# Substitutions in a nanobody modelled against Veg protein

The starting design is a 113-residue nanobody that lies across strands of its target, the Veg protein from Eubacteriales, using all three CDR loops and one face of its framework.

Target sequence: MIGQNGLASIKANIENHVGEKVTLKSNGGRKKIVVNNGVIEKTYPSIFVVRLDSDTQRTVTYSYSDVLTKSVQIVFGA

Starting nanobody: QVQLQESGGGLVQAGGSLRLSCAASGNISGLRDMGWYRQAPGKEREFVAAIPRSGETVYADSVKGRFTISRDNAKNTVYLQMNSLKPEDTAVYYCASGSLGYWGQGTQVTVSS

Modelled complex:
């Protein structure tokens, strides 16, 4: 779509990868970088839930808008 | 560093209400998303509610319509209003910016039947 923001495209792409491995790099500023590896478990209208490889008893949420602004960088696959 | 402090947990009868608070302190300028998670004995830690920096508040299906997340930016505090509580809501509740690895120590909520 011409003139759209990329949020709908990001959301659709992540929804298409539910159940698949991802790497997520979160930039919190002030040199705060967090890298998580996991599986996209569930999506909601503004966020998605990732189950962590390092601790399968835990999930972490990410927002689609943070992916849009590149505060979160996402790489699909393992 | 960021410190997150939960409060407001306790024992309540089914059908009752509690309000949890999460005060953020320290170098909080980088905080974006805030949310609540919970972990019942013998179960996985699960998402409850989120209030992203931008975008809509979000609720897990199991709490939608009963719980409300809100934020007071002047106090750097996030709230979880829990109404119509059920025994299955019994858990330790954690305040977090989970994508950045900031977690509170948790507050116990116990709902008796």
């Amino acid at each position: 779509m011409i003139g759209q923001n990329g949020l709908a495209s990001i959301k659709a792409n992540i929804e298409n990868h539910v159940g698949e491995k991802v790497t997520l790099k979160s930039n919190g500023g002030r040199k705060k970088i967090v890298v998580n590896n996991g599986v996209i478990e569930k999506t909601y209208p503004s966020i998605f839930v990732v189950r962590l490889d390092s601790d399968t008893q835990r999930t972490v949420t990410y927002s689609y808008s943070d992916v849009l602004t590149k505060s979160v960088q996402i790489v699909f696959g393992a | 560093q960021v410190q997150l402090q939960e409060s407001g947990g306790g024992l309540v009868q089914a059908g009752g209400s509690l309000r949890l608070s999460c005060a953020a302190s320290g170098n909080i300028s980088g905080l974006r998303d805030m949310g609540w998670y919970r972990q019942a004995p013998g179960k996985e830690r699960e998402f409850v509610a989120a209030i992203p920096r931008s975008g809509e508040t979000v609720y897990a299906d199991s709490v939608k319509g009963r719980f409300t997340i809100s934020r007071d930016n002047a106090k750097n505090t996030v709230y979880l209003q829990m109404n119509s509580l059920k025994p299955e809501d019994t858990a330790v509740y954690y305040c977090a910016s989970g994508s950045l690895g900031y977690w509170g120590q948790g507050t116990q909520v116990t709902v008796s039947s």

The structures are computed rather than measured, as are the binding changes, which reflect how a model judges each variant's interface. Numbering is sequential along each chain and follows no antibody scheme.

In the framework, Phe47 rests against target Tyr44, Ile47 and Thr61, and Tyr37 hydrogen-bonds to that threonine. Binder Glu44 and Asp61 form salt bridges with target Arg51 and Lys42, respectively. In CDR1, Arg32 pairs with Asp66 on a target helix, while binder Asp33 sits near the same acid. CDR2 sets Val58 against target Tyr44 and Ile47, and CDR3 covers target Ser26, Gly28, Lys32 and Tyr62.

Each variant is compared with its parent, the best design so far.

## 1. Arg32 to Lys and Tyr102 to Trp

Under Arg32 to Lys and Tyr102 to Trp, predicted binding is severely impaired. In the parent, Arg32 forms a salt bridge with target Asp66, touches Ser71 and hydrogen-bonds to the backbone of target Asn27, while binder Tyr102 lies against target Lys32. The variant cannot be placed reliably. Lysine keeps the charge but may lack the hydrogen-bonding reach of arginine, though either substitution could be responsible. Neither is kept.

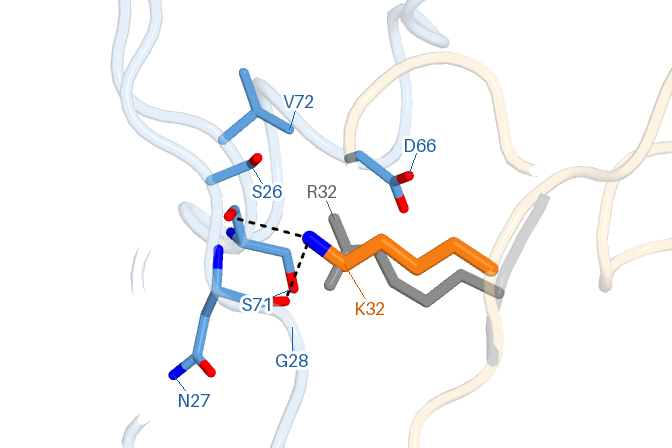
Arg32 to Lys near target Asn27, Asp66 and Ser71, with the old side chain gray, the new one orange and target residues blue. Each close-up shows one of several predicted models, with close polar atoms joined by dashes; the text follows the consensus of the predictions, so the two can differ.

## 2. Leu100 to Lys

The Leu100 to Lys variant is predicted to be a much weaker binder than the parent. This CDR3 leucine covers target Ser26 and Gly28, and its backbone hydrogen-bonds to target Lys32. No dependable arrangement emerges with lysine, plausibly because a charge is costly to bury where a nonpolar side chain fits. Leucine stays.

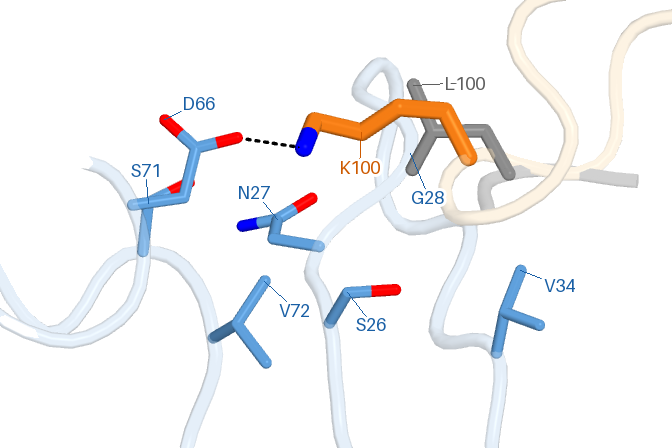
Leu100 to Lys beside target Ser26, Gly28 and Val34.

## 3. Gly98 to Ile

With Gly98 to Ile, the binder is expected to hold the target less firmly. The CDR3 glycine only grazes target Val60, and the variant's position on the target is uncertain. A bulky, β-branched residue may crowd the target strand or restrict the loop, and the parent stands.

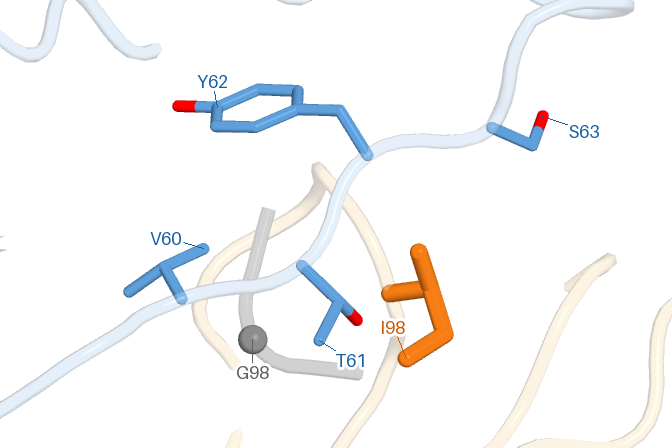
Gly98 to Ile, laid onto the parent's pose, with target Val60, Thr61, Tyr62 and Ser63.

## 4. Asn27 to Gly and Tyr102 to Trp

Modelled binding is impaired by Asn27 to Gly together with Tyr102 to Trp. The parent's Asn27 lies against target Arg30 and hydrogen-bonds to it, and its Tyr102 meets target Lys32. The new contacts cannot be read with confidence. Tryptophan now appears in two unfavorable pairs, which makes it suspect without isolating it, and both substitutions are dropped.

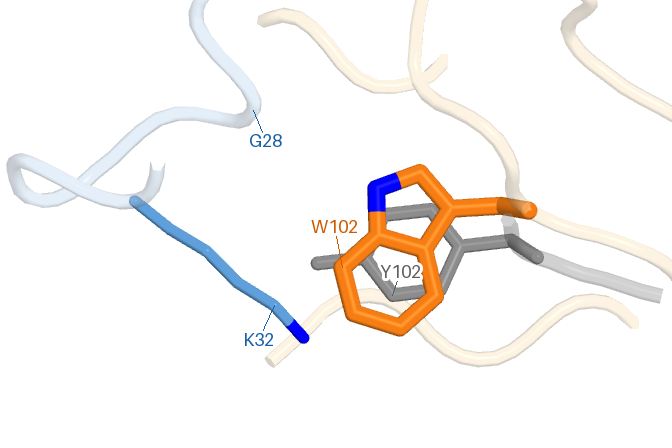
Tyr102 to Trp next to target Gly28 and Lys32.

## 5. Asn27 to Ser

The Asn27 to Ser variant is essentially no different from the parent in predicted binding. The shorter serine gives up the hydrogen bond to target Arg30 and only brushes that residue. The bond therefore seems to contribute little, as is common where water can replace a partner. The parent is retained.

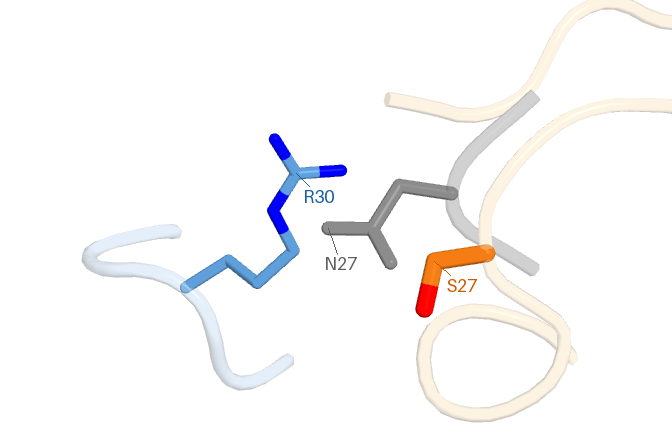
Asn27 to Ser alongside target Arg30.

## 6. Gly30 to Arg

With Gly30 to Arg, the modelled binder holds the target about as firmly as before. Glycine in this CDR1 position skims target Gly28, and arginine extends that light contact to target Gly29 and Arg30. There appears to be room for a long polar side chain, but it finds no real partner and is not carried forward.

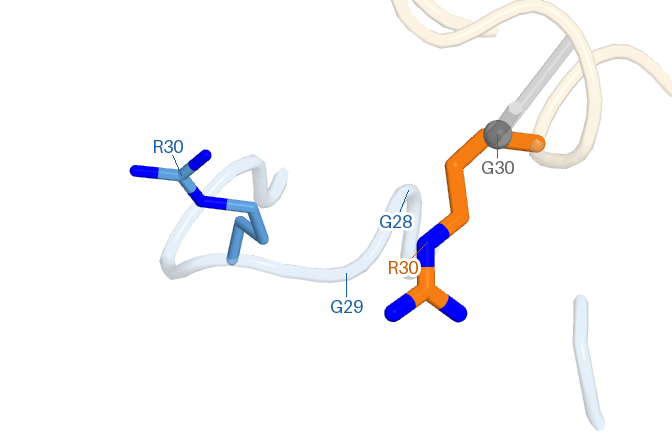
Gly30 to Arg by target Gly28, Gly29 and Arg30.

## 7. Asp33 to Phe

Computed binding is greatly impaired under Asp33 to Phe. The substitution removes a negative charge from beside target Asp66, yet leaves the nanobody without a well-defined placement. Any electrostatic relief is probably outweighed by fitting a large ring into a mostly polar site. The parent is unchanged.

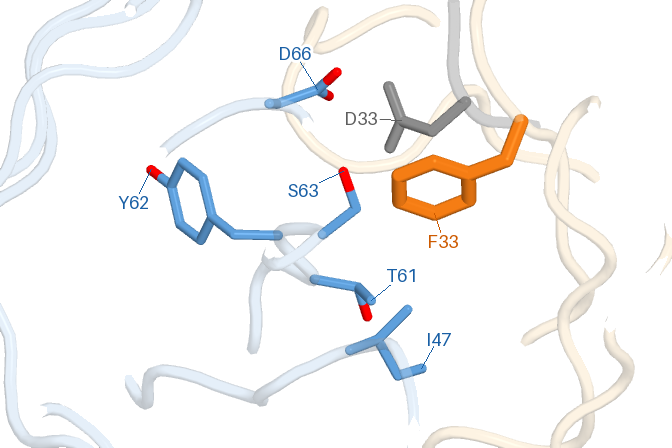
Asp33 to Phe among target Ile47, Thr61, Ser63 and Asp66.

## 8. Glu56 to Asp and Tyr102 to Asn

The variant combining Glu56 to Asp and Tyr102 to Asn is a far weaker binder in the prediction. In the parent, Glu56 of CDR2 hydrogen-bonds through its backbone to target Ser46, and the Tyr102 ring leans on target Lys32. The variant gives no trustworthy complex. Aspartate could in principle keep a backbone bond, so the lost ring is a tempting explanation, but the two effects cannot be separated. Neither is adopted.

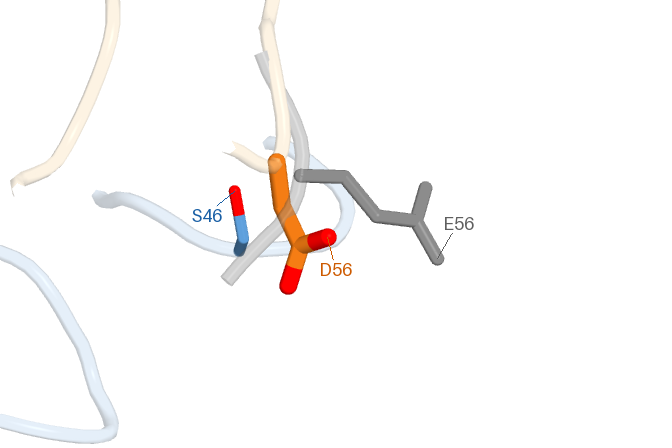
Glu56 to Asp near target Ser46.

## 9. Ser99 to Gly

With Ser99 to Gly, the binder is predicted to grip about as firmly as the parent. Serine's contact with target Tyr62 gives way to a hydrogen bond from the glycine backbone to target Asn36, while binder Leu100 loses its backbone bond to target Lys32. This looks like an even trade within CDR3, and the parent remains.

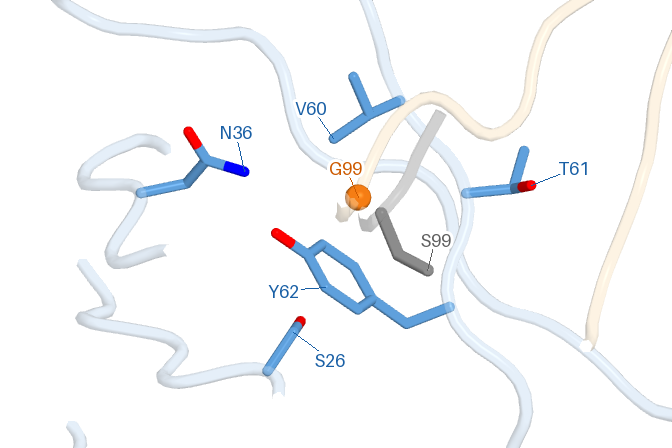
Ser99 to Gly with target Ser26, Asn36 and Tyr62.

## 10. Ser99 to Ile

Under Ser99 to Ile, expected binding is sharply impaired. Serine sits against target Tyr62, whereas the isoleucine variant finds no convincing position. Although a hydrophobic group might seem suited to an aromatic neighbor, branching so close to the backbone may be hard to accommodate. The substitution is discarded.

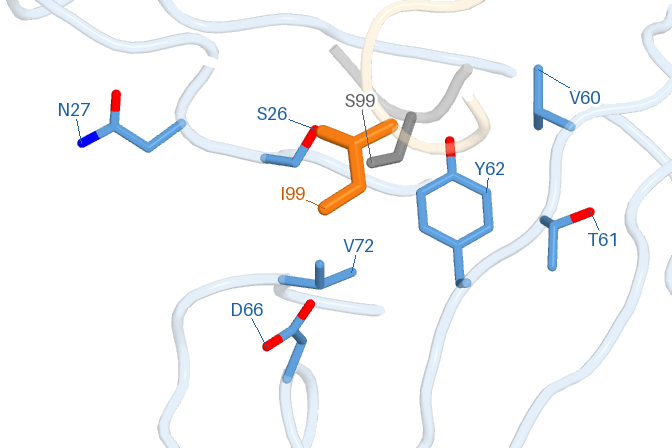
Ser99 to Ile amid target Ser26, Val60, Tyr62 and Asp66.

## 11. Gly30 to Ile and Val58 to Leu

The variant with Gly30 to Ile and Val58 to Leu is computed to be a much weaker binder. The parent's Gly30 scarcely meets target Gly28, but its Val58 nestles against target Tyr44 and Ile47. The variant's geometry is too uncertain to interpret. Leucine could misfit that hydrophobic patch, isoleucine could strain CDR1, or both, and neither is kept.

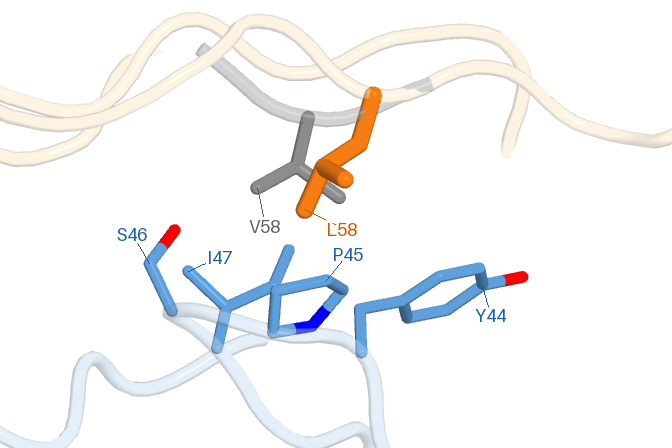
Val58 to Leu beside target Tyr44, Pro45, Ser46 and Ile47.

## 12. Tyr59 to Phe

With Tyr59 to Phe, the predicted hold on the target is about the same. Either ring at this CDR2 position makes only glancing contact with target Tyr44, so the hydroxyl seems to matter little to the interface. The parent keeps its tyrosine.

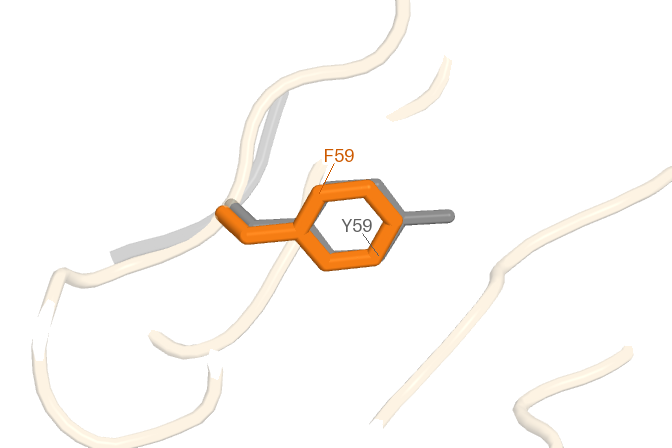
Tyr59 to Phe, with no target residue close enough to be drawn.

## 13. Asp33 to Asn

Predicted binding is improved under Asp33 to Asn. Where aspartate brings a like charge close to target Asp66, asparagine hydrogen-bonds to both the backbone and side chain of target Thr61 and rests against target Ser63. Elsewhere, the binder's Ser99 backbone gains a bond to target Asn36, while the bonds from binder Ser54 to target Ser65 and from binder Leu100 to target Lys32 disappear.

Phenylalanine also removes the charge, so the benefit likely depends on doing so with a group of similar size that can donate hydrogen bonds. This variant becomes the parent.

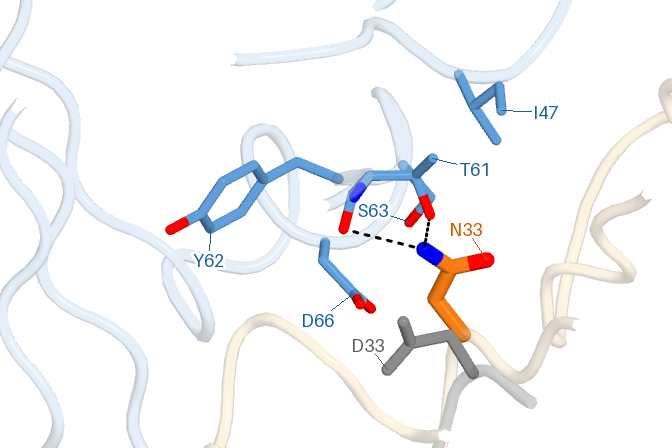
Asp33 to Asn with target Thr61, Ser63 and Asp66.

## 14. Arg53 to Glu and Gly98 to Ser

The variant adding Arg53 to Glu and Gly98 to Ser is modelled as a stronger binder than its parent. Position 53 in CDR2 has no consistent target contact with either side chain. Ser98 turns glycine's faint touch on target Val60 into proper packing and hydrogen-bonds to the target Thr61 backbone, as binder Tyr37 loses its own bond to that backbone.

A small polar residue may fit where isoleucine does not, although the charge reversal at 53 could also contribute. Both substitutions pass into the new parent.

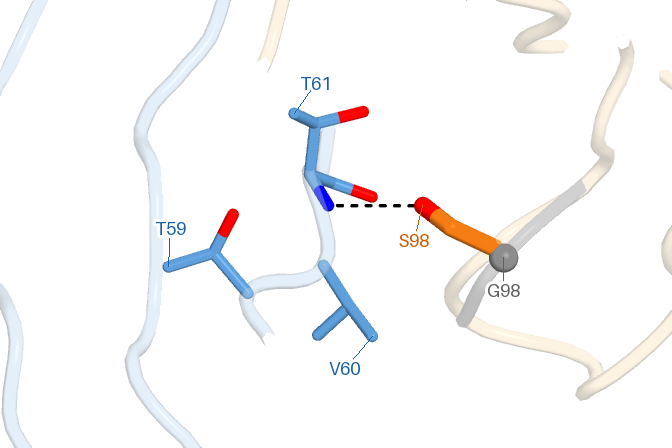
Gly98 to Ser along target Thr59, Val60 and Thr61.

## 15. Gly30 to Met

With Gly30 to Met, the binder is expected to hold on less firmly. Methionine replaces a marginal contact with packing against target Gly28 and Lys32, and binder Arg45 gains a main-chain hydrogen bond with target Gln57. These added contacts do not explain the decline. Glycine stays.

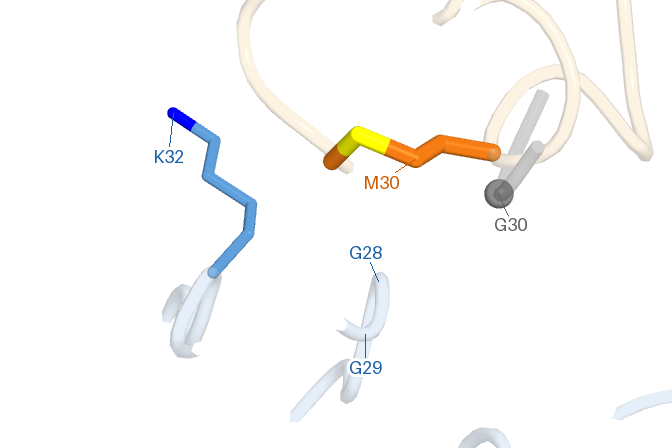
Gly30 to Met near target Gly28, Gly29 and Lys32.

## 16. Ser99 to Glu

Under Ser99 to Glu, computed binding is improved. Glutamate keeps the contact with target Tyr62 and adds one with target Ser26, though the backbone bond to target Asn36 goes. Framework Trp103 also settles against target Arg58.

The new carboxylate lies near target Asp66, so the gain seems to come despite that repulsion. Perhaps the unbranched stem of glutamate packs where isoleucine cannot, though the two are tested in different parents. The substitution is kept.

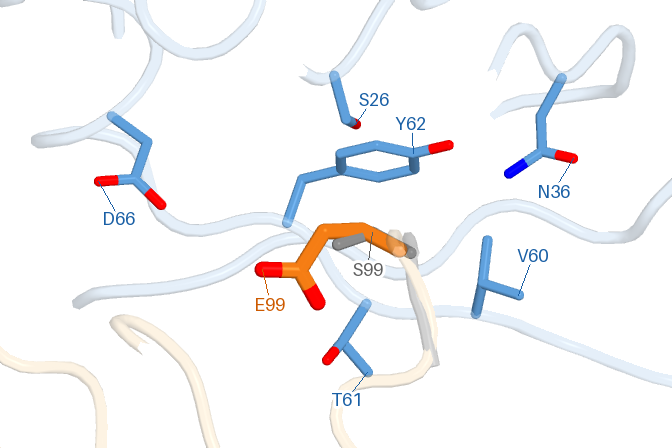
Ser99 to Glu among target Ser26, Asn36, Tyr62 and Asp66.

## The final design and what the target wants

The best design carries Asp33 to Asn, Arg53 to Glu, Gly98 to Ser and Ser99 to Glu. It is predicted to bind far better than the start, with a confidently modelled interface.

Final nanobody: QVQLQESGGGLVQAGGSLRLSCAASGNISGLRNMGWYRQAPGKEREFVAAIPESGETVYADSVKGRFTISRDNAKNTVYLQMNSLKPEDTAVYYCASSELGYWGQGTQVTVSS

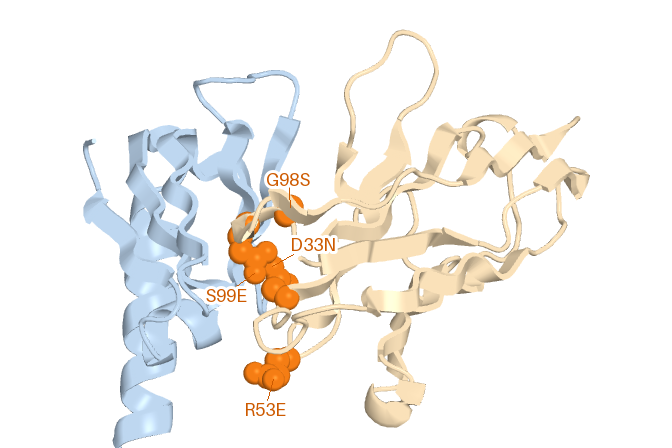
The whole final complex, with the target pale blue, the binder pale orange and the side chains that differ from the start as orange spheres.

The predictions favor compact, neutral hydrogen-bonding groups along the target strand around Thr61. Binder Asn33 is the clearest case, joined by Ser98, whose benefit is never separated from that of Glu53. Binder Tyr37 bonds to the same threonine. Next to this, target Tyr44 and Ile47 take nonpolar partners: binder Phe47 and Val58 meet both, and Ala50 and Pro52 meet the isoleucine. Binder Arg32, Glu44 and Asp61 complement the charges of target Asp66, Arg51 and Lys42, respectively. The case for that patch and these salt bridges rests mainly on the modelled structure, since none of their residues is changed alone.

In CDR3, the favored arrangement has glutamate at 99 against target Ser26 and Tyr62, leucine at 100 over target Ser26 and Gly28, and tyrosine at 102 against target Lys32. Every variant replacing that tyrosine fares worse, though always alongside another substitution.

On the binder, the predictions argue against aspartate or a bulky ring at 33, isoleucine at 98 or 99, lysine at 100, and methionine or possibly isoleucine at 30. Serine at 27, arginine at 30 and phenylalanine at 59 are tolerated without gain. Added hydrophobic bulk helps in none of these variants, and the predictions instead favor polar side chains that fit closely against the target from Val60 to Ser63.